Engineer: One arginine in our target, a DUF1476 family protein from Tropicimonas, meets every heavy-chain CDR of the starting antibody Fv.

The target sequence is MSLNDFNQAAHLERSKMALFKHRQKSIEAKFARDEELEFQVRIRSLRFVASWAALLKGDPENGVDRLVERLIREHMRAPGDDSAIAILQEHLGDLADESLLRRKLDEFLQDARAVVLYDKAG

The starting design is VH: EVHLVESGGGLVQPGRSLRLSCAASGFTLEFFSMHWVRQAPGKGLEWVSDIKELSSDTGYADSVKGRFTVSRDNAKNSLYLQMNSLRGEDTAIYYCAKESELAYPPLAYAMDVWGQGTTVTVSS VL: DIQMTQSPILLSASVGDRVTITCRASQSVGISLNWYQQRTNGSPRLLIYAASRLYSGVPSRFSGSGSGTDFTLTINSLQPDDEADYYCQQQVGRYPPTFGAGTRLEIK

Computed backbone of the complex, before any changes:
Amino acid sequence: MSLNDFNQAAHLERSKMALFKHRQKSIEAKFARDEELEFQVRIRSLRFVASWAALLKGDPENGVDRLVERLIREHMRAPGDDSAIAILQEHLGDLADESLLRRKLDEFLQDARAVVLYDKAG
Amino acid sequence: EVHLVESGGGLVQPGRSLRLSCAASGFTLEFFSMHWVRQAPGKGLEWVSDIKELSSDTGYADSVKGRFTVSRDNAKNSLYLQMNSLRGEDTAIYYCAKESELAYPPLAYAMDVWGQGTTVTVSS
Amino acid sequence: DIQMTQSPILLSASVGDRVTITCRASQSVGISLNWYQQRTNGSPRLLIYAASRLYSGVPSRFSGSGSGTDFTLTINSLQPDDEADYYCQQQVGRYPPTFGAGTRLEIK
Repeated sequence: MSLNDFNQAAHLERSKMALFKHRQKSIEAKFARDEELEFQVRIRSLRFVASWAALLKGDPENGVDRLVERLIREHMRAPGDDSAIAILQEHLGDLADESLLRRKLDEFLQDARAVVLYDKAG
Repeated sequence: EVHLVESGGGLVQPGRSLRLSCAASGFTLEFFSMHWVRQAPGKGLEWVSDIKELSSDTGYADSVKGRFTVSRDNAKNSLYLQMNSLRGEDTAIYYCAKESELAYPPLAYAMDVWGQGTTVTVSS
Repeated sequence: DIQMTQSPILLSASVGDRVTITCRASQSVGISLNWYQQRTNGSPRLLIYAASRLYSGVPSRFSGSGSGTDFTLTINSLQPDDEADYYCQQQVGRYPPTFGAGTRLEIK
């Protein structure tokens, strides 16, 4: 919808102006929710990979929280897989190579998407 | 090393307000879902409210909706429960609890760290 | 909401006994079922998560089983320090967490 379309509707009919405003609010809310949704999915996937890495290394359960915090904080500073892989390589050493880490990150991203959408249910 | 400490309880009259605090140490509170759970004298545990990690998403038990508000202050690493229009049935020990994802796979959530509780008594 | 029903309400047993506590959910919770212990004047303590997984630091005489709607907590070789109230709790992400009414375990 262009500015010209908006101005034309406002000029022609007040009831159409209310519909334009309502539709624009709905579109903006949807986009904001979509961005928040994708952030939640990404954060969830980092929690999944932390739990998996802790299990693989034999960490106690309270050690999972520290790895989770590190992964989330670094993602917020520098989004992307490379920062997560670097942290996981440091944590796991020889227990996992980069190829495995990238497969697990992708697998857990899909798992996280499913969980977040299921929790939203409709 | 990981601790939750509740405070702000006391004796108040019905209809009044009270604000509970929960100070977290040893972890960054913002990164975990946090819960308020209460226990009336001689009764069991009742979930009250939560606030989701890294968001403003909150939930409330039906018995407190519209009267209680959960919030957090990330700079103080603290969780709060604002309790308005207090009633006798709100008399309880109030605990804050940290949620963790303890296993994946399968996905499992649990409240693994609890504070000592703070007592709220609502009496005429 | 998902209602959690515990039985028995009160359980009396001796040191060395094997005891079981049951928990039933009003609808399926899969394996999203936790058990907590609360000693007199104490805070709740996580014992079992994901129906059957032992939390770190919890003695191995505690075990959990079940899925769907029916769950049990078992304490083998009961010890004096096990005198407490026990709560089951569901934590399915779509529903508010809910607790059972509790089971008081008394040691003779």

Analyst: That is R47. Binder residues take H: or L: for heavy or light chain, target residues have no prefix, and numbering is sequential along each chain. All structures and binding effects here are computed, not measured. Each mutant is built on and compared with the incumbent, the best design so far.

Engineer: What about H:A103I, H:L107N and L:G93Y together?

Analyst: H:A103 grazes S51, H:L107 rests against F48 and V115, and L:G93 has no lasting contact. Predicted affinity is lower, and no reliable pose emerges. A polar asparagine may suit that hydrophobic patch poorly, though the substitutions aren't separated.

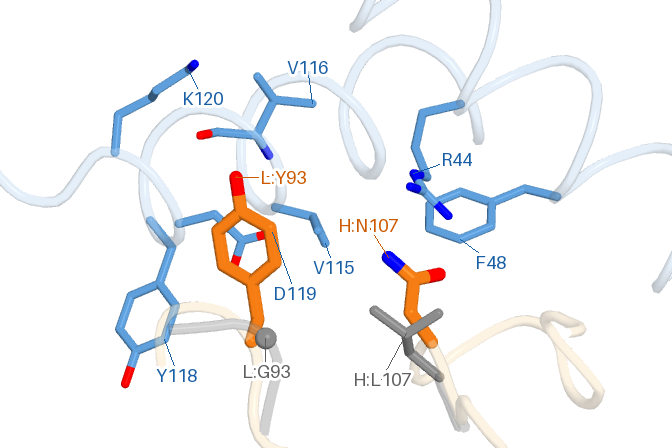
H:L107N and L:G93Y near F48, V115 and Y118, with old side chains gray, new ones orange and target residues blue. Dashes in these pictures mark polar contacts in a single prediction; the text goes by what most predictions agree on, which may be fewer bonds.

Engineer: And H:F27E, H:F32L and H:S55A?

Analyst: H:F32 lies against D65 and E69, while H:F27 just reaches E69 and H:S55 brushes E36. Predicted affinity is much lower, with the pose uncertain. Adding a negative charge and removing rings beside an acidic surface are both plausible costs.

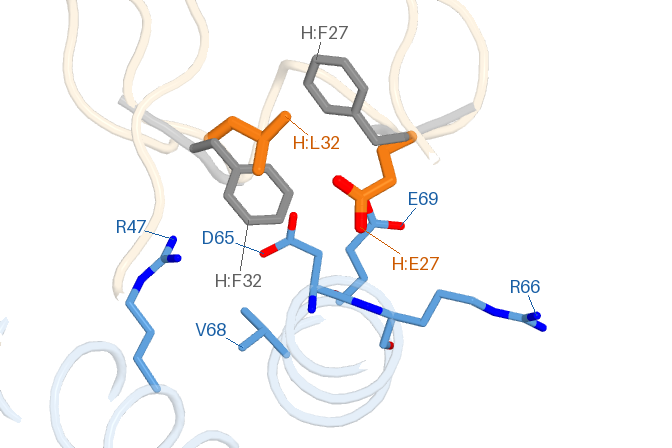
H:F32L and H:F27E near D65 and E69.

Engineer: Suppose we make H:S55R and H:L102R.

Analyst: The serine skims E36 and the leucine leans on E61. Predicted affinity is about unchanged. H:R55 forms a salt bridge with E36 and contacts Q40, but H:R102 hardly engages, and hydrogen bonds from H:S100 to D65 and H:Y104 to D111 disappear. Gains and losses may cancel.

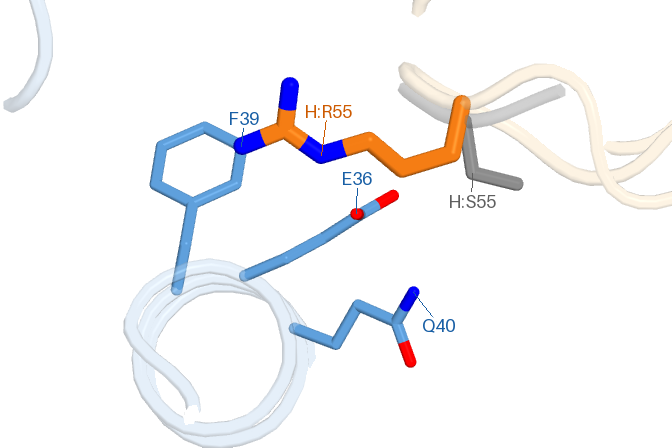
H:S55R with E36, F39 and Q40.

Engineer: How about H:T28S with L:G93D?

Analyst: H:T28 hydrogen-bonds to R73 and has a backbone hydrogen bond with E69; L:G93 has no steady partner. The pair gives much lower predicted affinity and no dependable pose. Serine keeps the hydroxyl, so the lost methyl or the aspartate replacing a flexible glycine could be responsible.

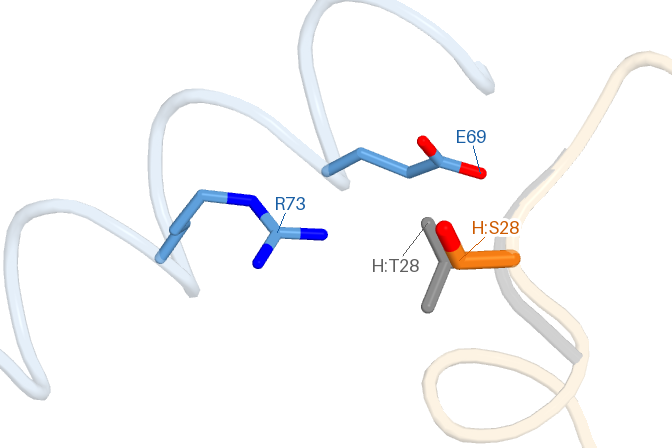
H:T28S beside E69 and R73.

Engineer: What does H:F32Y do alone?

Analyst: The phenylalanine covers D65 and E69. With tyrosine, predicted affinity is higher, and this becomes the incumbent. The ring keeps its packing and adds a hydrogen bond to E69, probably because the hydroxyl offers the carboxylate a donor. Elsewhere H:P105 settles against F6, A9 and A10, while some packing on R47 and E61 fades.

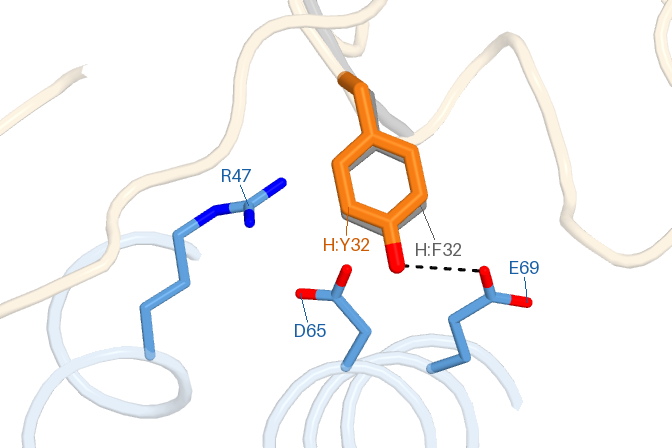
H:F32Y with R47, D65 and E69.

Engineer: Next, H:L102I and L:Y55R?

Analyst: Both old residues now only graze E61. Predicted affinity is higher again, so both substitutions carry forward. The new side chains also just skim E61, leaving the gain unexplained by contacts, although a positive charge near that glutamate could help.

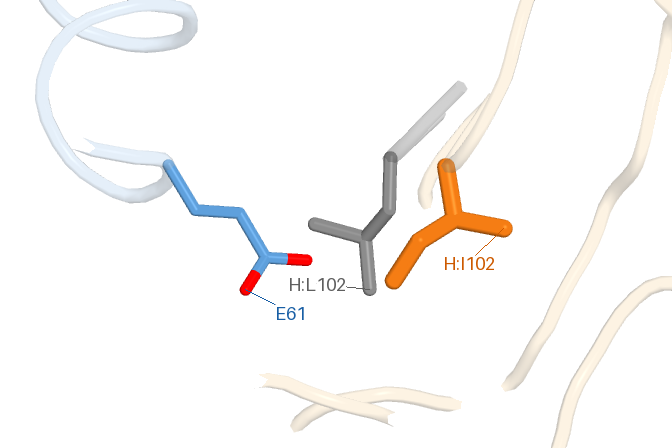
H:L102I near E61.

Engineer: What happens with H:P105F?

Analyst: The proline sits against F6, A9 and A10. This mutant's predicted affinity is lower. Phenylalanine touches A9, A10 and E13, and H:Y104 picks up F6. In this pose the ring may gain too little to repay the loss of proline's rigidity.

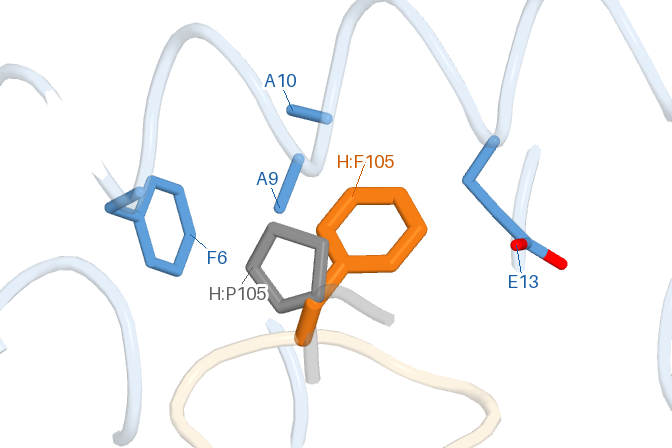
H:P105F with F6, A9, A10 and E13.

Engineer: Consider H:Y109I, L:S56A and L:R94G.

Analyst: H:Y109 hydrogen-bonds to D119, and L:S56 contacts E61. L:R94, though near the like-charged R23, hydrogen-bonds to Y118 and lies along Y118 and D119. Predicted affinity ends up much lower. The alanine keeps a backbone hydrogen bond with E61, but the isoleucine disengages, the glycine scarcely reaches D119, and H:L107 leaves V115. Losing this hold on the target's last helix is the likely cost.

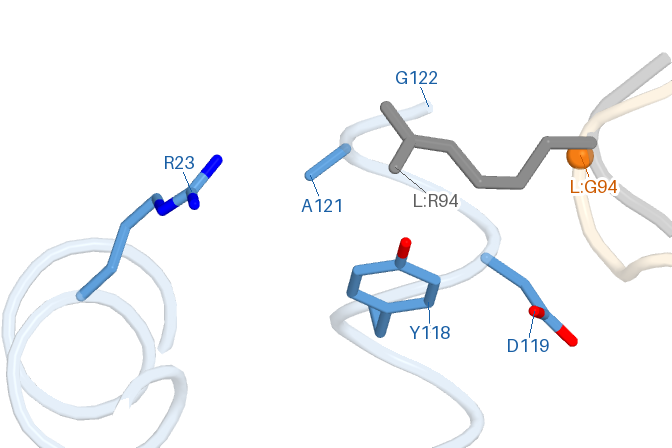
L:R94G near R23, Y118 and D119.

Engineer: And H:E53D with H:Y104Q?

Analyst: H:E53 forms salt bridges with R44 and R47. H:Y104 packs against F48, F108 and D111, also hydrogen-bonding to D111. The result is lower predicted affinity. The shorter aspartate reaches only R47, and glutamine finds no stable partner, so either lost reach or lost aromatic packing could matter.

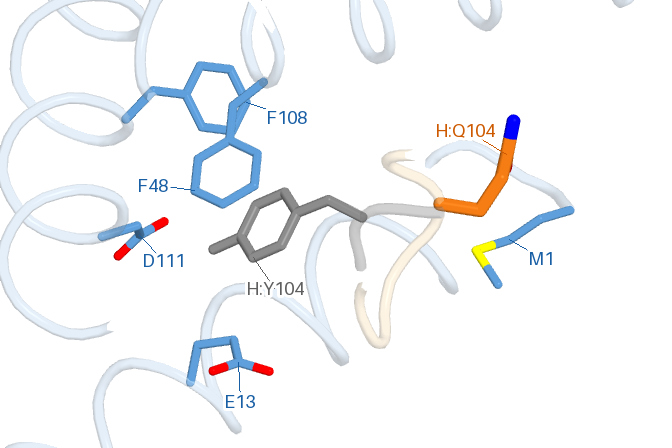
H:Y104Q near F48, F108 and D111.

Engineer: Where do H:F31H and H:E53L lead?

Analyst: H:F31 nestles among E69, I72, R73 and M76, with a backbone hydrogen bond to R47, and H:E53 pairs with R44 and R47. Predicted affinity is far lower, and the binder has no trustworthy placement. Leucine cannot balance the arginines, and histidine is smaller and more polar than phenylalanine; both may contribute.

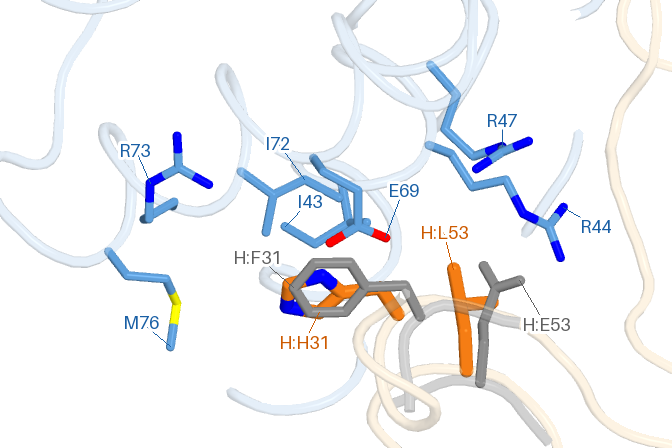
H:F31H and H:E53L near R44, R47, I72 and M76.

Engineer: What of H:P106A and L:Y49M?

Analyst: H:P106 brushes A9 and E13, and L:Y49 brushes E61. Together the substitutions leave predicted affinity lower. Neither new residue holds a contact, although L:R55 gains a salt bridge with E61. The original residues may help shape the binding surface, but the contacts don't settle it.

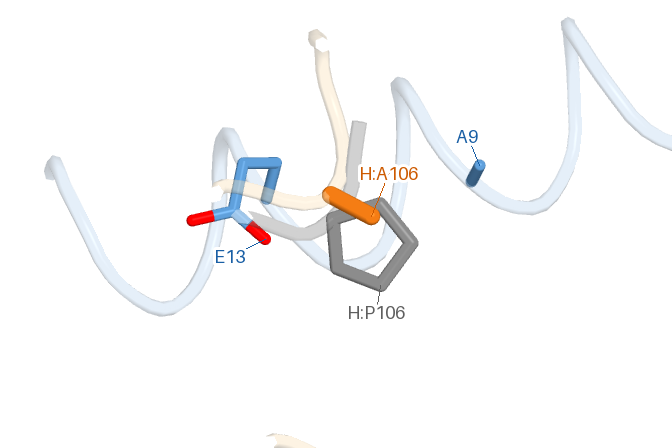
H:P106A near A9 and E13.

Engineer: Take H:F31I by itself.

Analyst: The original ring spans E69, I72, R73 and M76. Predicted affinity is much lower with isoleucine. The backbone bond to R47 survives, as does packing on E69 and I72, but R73 and M76 are lost, and H:Y32 slips off D65. Hydrophobicity alone seems insufficient here.

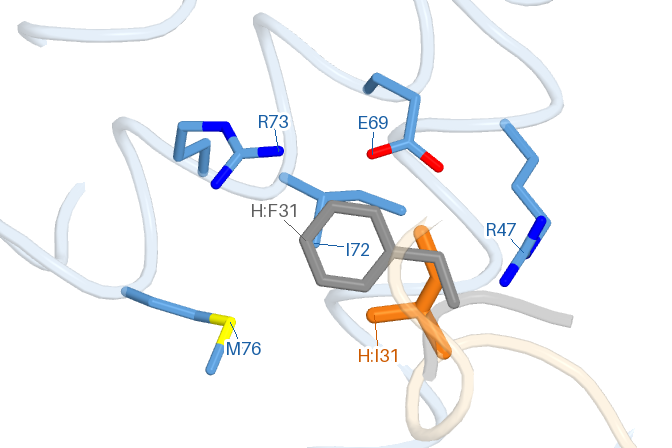
H:F31I with E69, I72, R73 and M76.

Engineer: And H:F31V?

Analyst: It replaces the same ring, and predicted affinity is again far lower. Valine retains the R47 bond but packs only against I72, while H:Y32 loses D65 and H:Y104 loses its packing on D111. Both branched side chains appear too small to cover this surface.

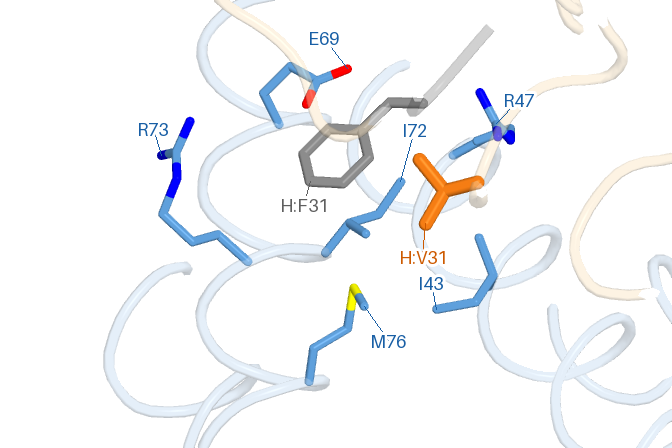
H:F31V with R47, I72, R73 and M76.

Engineer: How do H:F31Q, H:L54V and H:Y104L fare?

Analyst: Besides that ring, they replace H:L54, which contacts F39, I43 and M76, and H:Y104, on F48, F108 and D111. Much lower predicted affinity follows, without a credible pose. Losing H:F31 could suffice, judging by the single substitutions, but the other positions also give up packing surface.

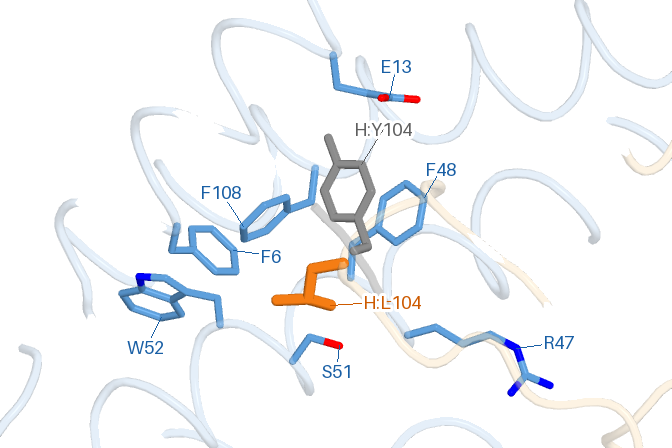
H:Y104L near F48, W52 and F108.

Engineer: What about H:E101T, H:P105F and H:P106F?

Analyst: H:E101 lies against R44, R47 and F48, with a salt bridge to R44. H:P105 touches F6, A9 and A10, and H:P106 grazes A9 and E13. Predicted affinity is much higher, making this the incumbent.

The pose shifts. H:T101 hydrogen-bonds to D65 and packs against V64 and V68. H:F105 sits in a largely hydrophobic pocket of A10, H11, L12, F48, S51, W52, L55 and F108. H:F106 meets L55, and H:I102 gains S51 and L55, while H:Y104 gives up F48, F108 and D111. Since H:P105F alone lowers predicted affinity, its companions probably let the loop rearrange and bury the ring. The credit belongs to the combination.

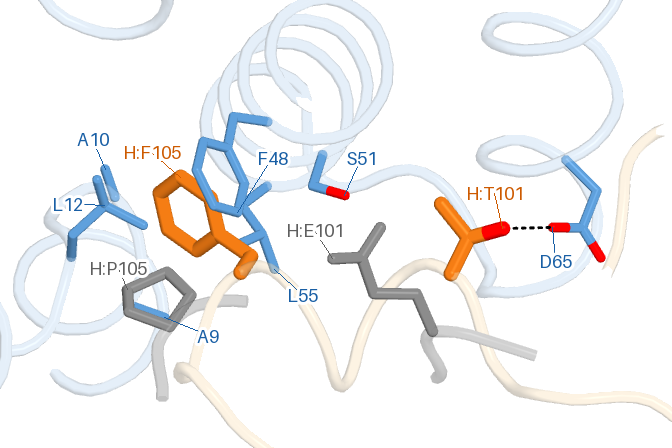
H:P105F and H:E101T with L12, F48, L55 and D65.

Engineer: And H:E53K, H:F105Y and L:S56N?

Analyst: H:E53 pairs with R44 and R47, H:F105 occupies that pocket, and L:S56 rests on E61. Predicted affinity comes out far lower. Tyrosine keeps the pocket contacts and hydrogen-bonds to the backbone of A10 and H11, and asparagine bonds to D59. Lysine, however, puts positive charge beside R47, while H:L54 loses F39 and I43 and H:Y109 loses D119. Charge reversal is the likeliest cause, though it isn't isolated.

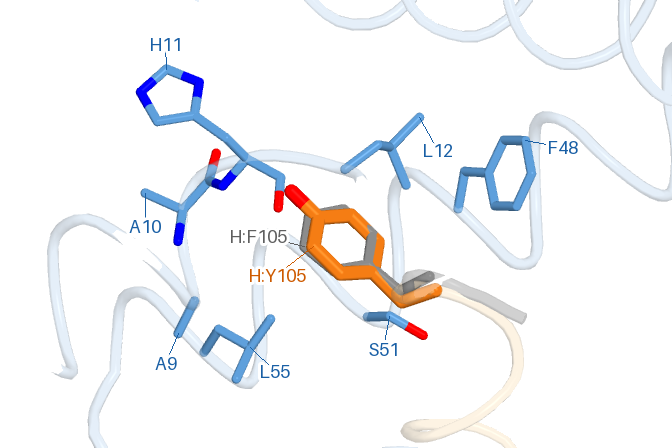
H:F105Y with A10, H11, F48 and L55.

Engineer: Which design is best overall?

Analyst: The one carrying H:F32Y, H:E101T, H:L102I, H:P105F, H:P106F and L:Y55R. Its predicted affinity is much higher than the starting design's, and its modelled interface is confident.

Its sequence is VH: EVHLVESGGGLVQPGRSLRLSCAASGFTLEFYSMHWVRQAPGKGLEWVSDIKELSSDTGYADSVKGRFTVSRDNAKNSLYLQMNSLRGEDTAIYYCAKESTIAYFFLAYAMDVWGQGTTVTVSS VL: DIQMTQSPILLSASVGDRVTITCRASQSVGISLNWYQQRTNGSPRLLIYAASRLRSGVPSRFSGSGSGTDFTLTINSLQPDDEADYYCQQQVGRYPPTFGAGTRLEIK

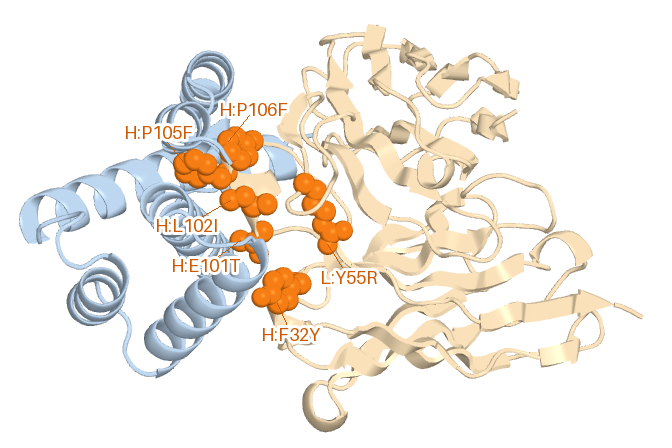
The final complex, with the target pale blue, the binder pale orange and side chains that differ from the start as orange spheres.

Engineer: So what does this target want from a binder?

Analyst: The predictions favor phenylalanine at H:31 against I72 and R73, and tyrosine at H:32 to bond with E69; single substitutions support both. They also favor phenylalanine at H:105 in the pocket by F48 and W52, provided it comes with the accompanying loop changes, H:T101 and H:F106.

With less direct evidence, they favor glutamate at H:53 for R44 and R47, leucines at H:54 and H:107 for the hydrophobic patches around F39 and F48, and hydrogen-bonding side chains at H:28, H:109 and L:94 for R73, D119 and Y118. In the final model, L:R55 pairs with E61.

They argue against shrinking H:31, removing or reversing the charge at H:53, and stripping the contacts on Y118 and D119. An added salt bridge or hydrogen bond need not raise predicted affinity when other contacts are lost.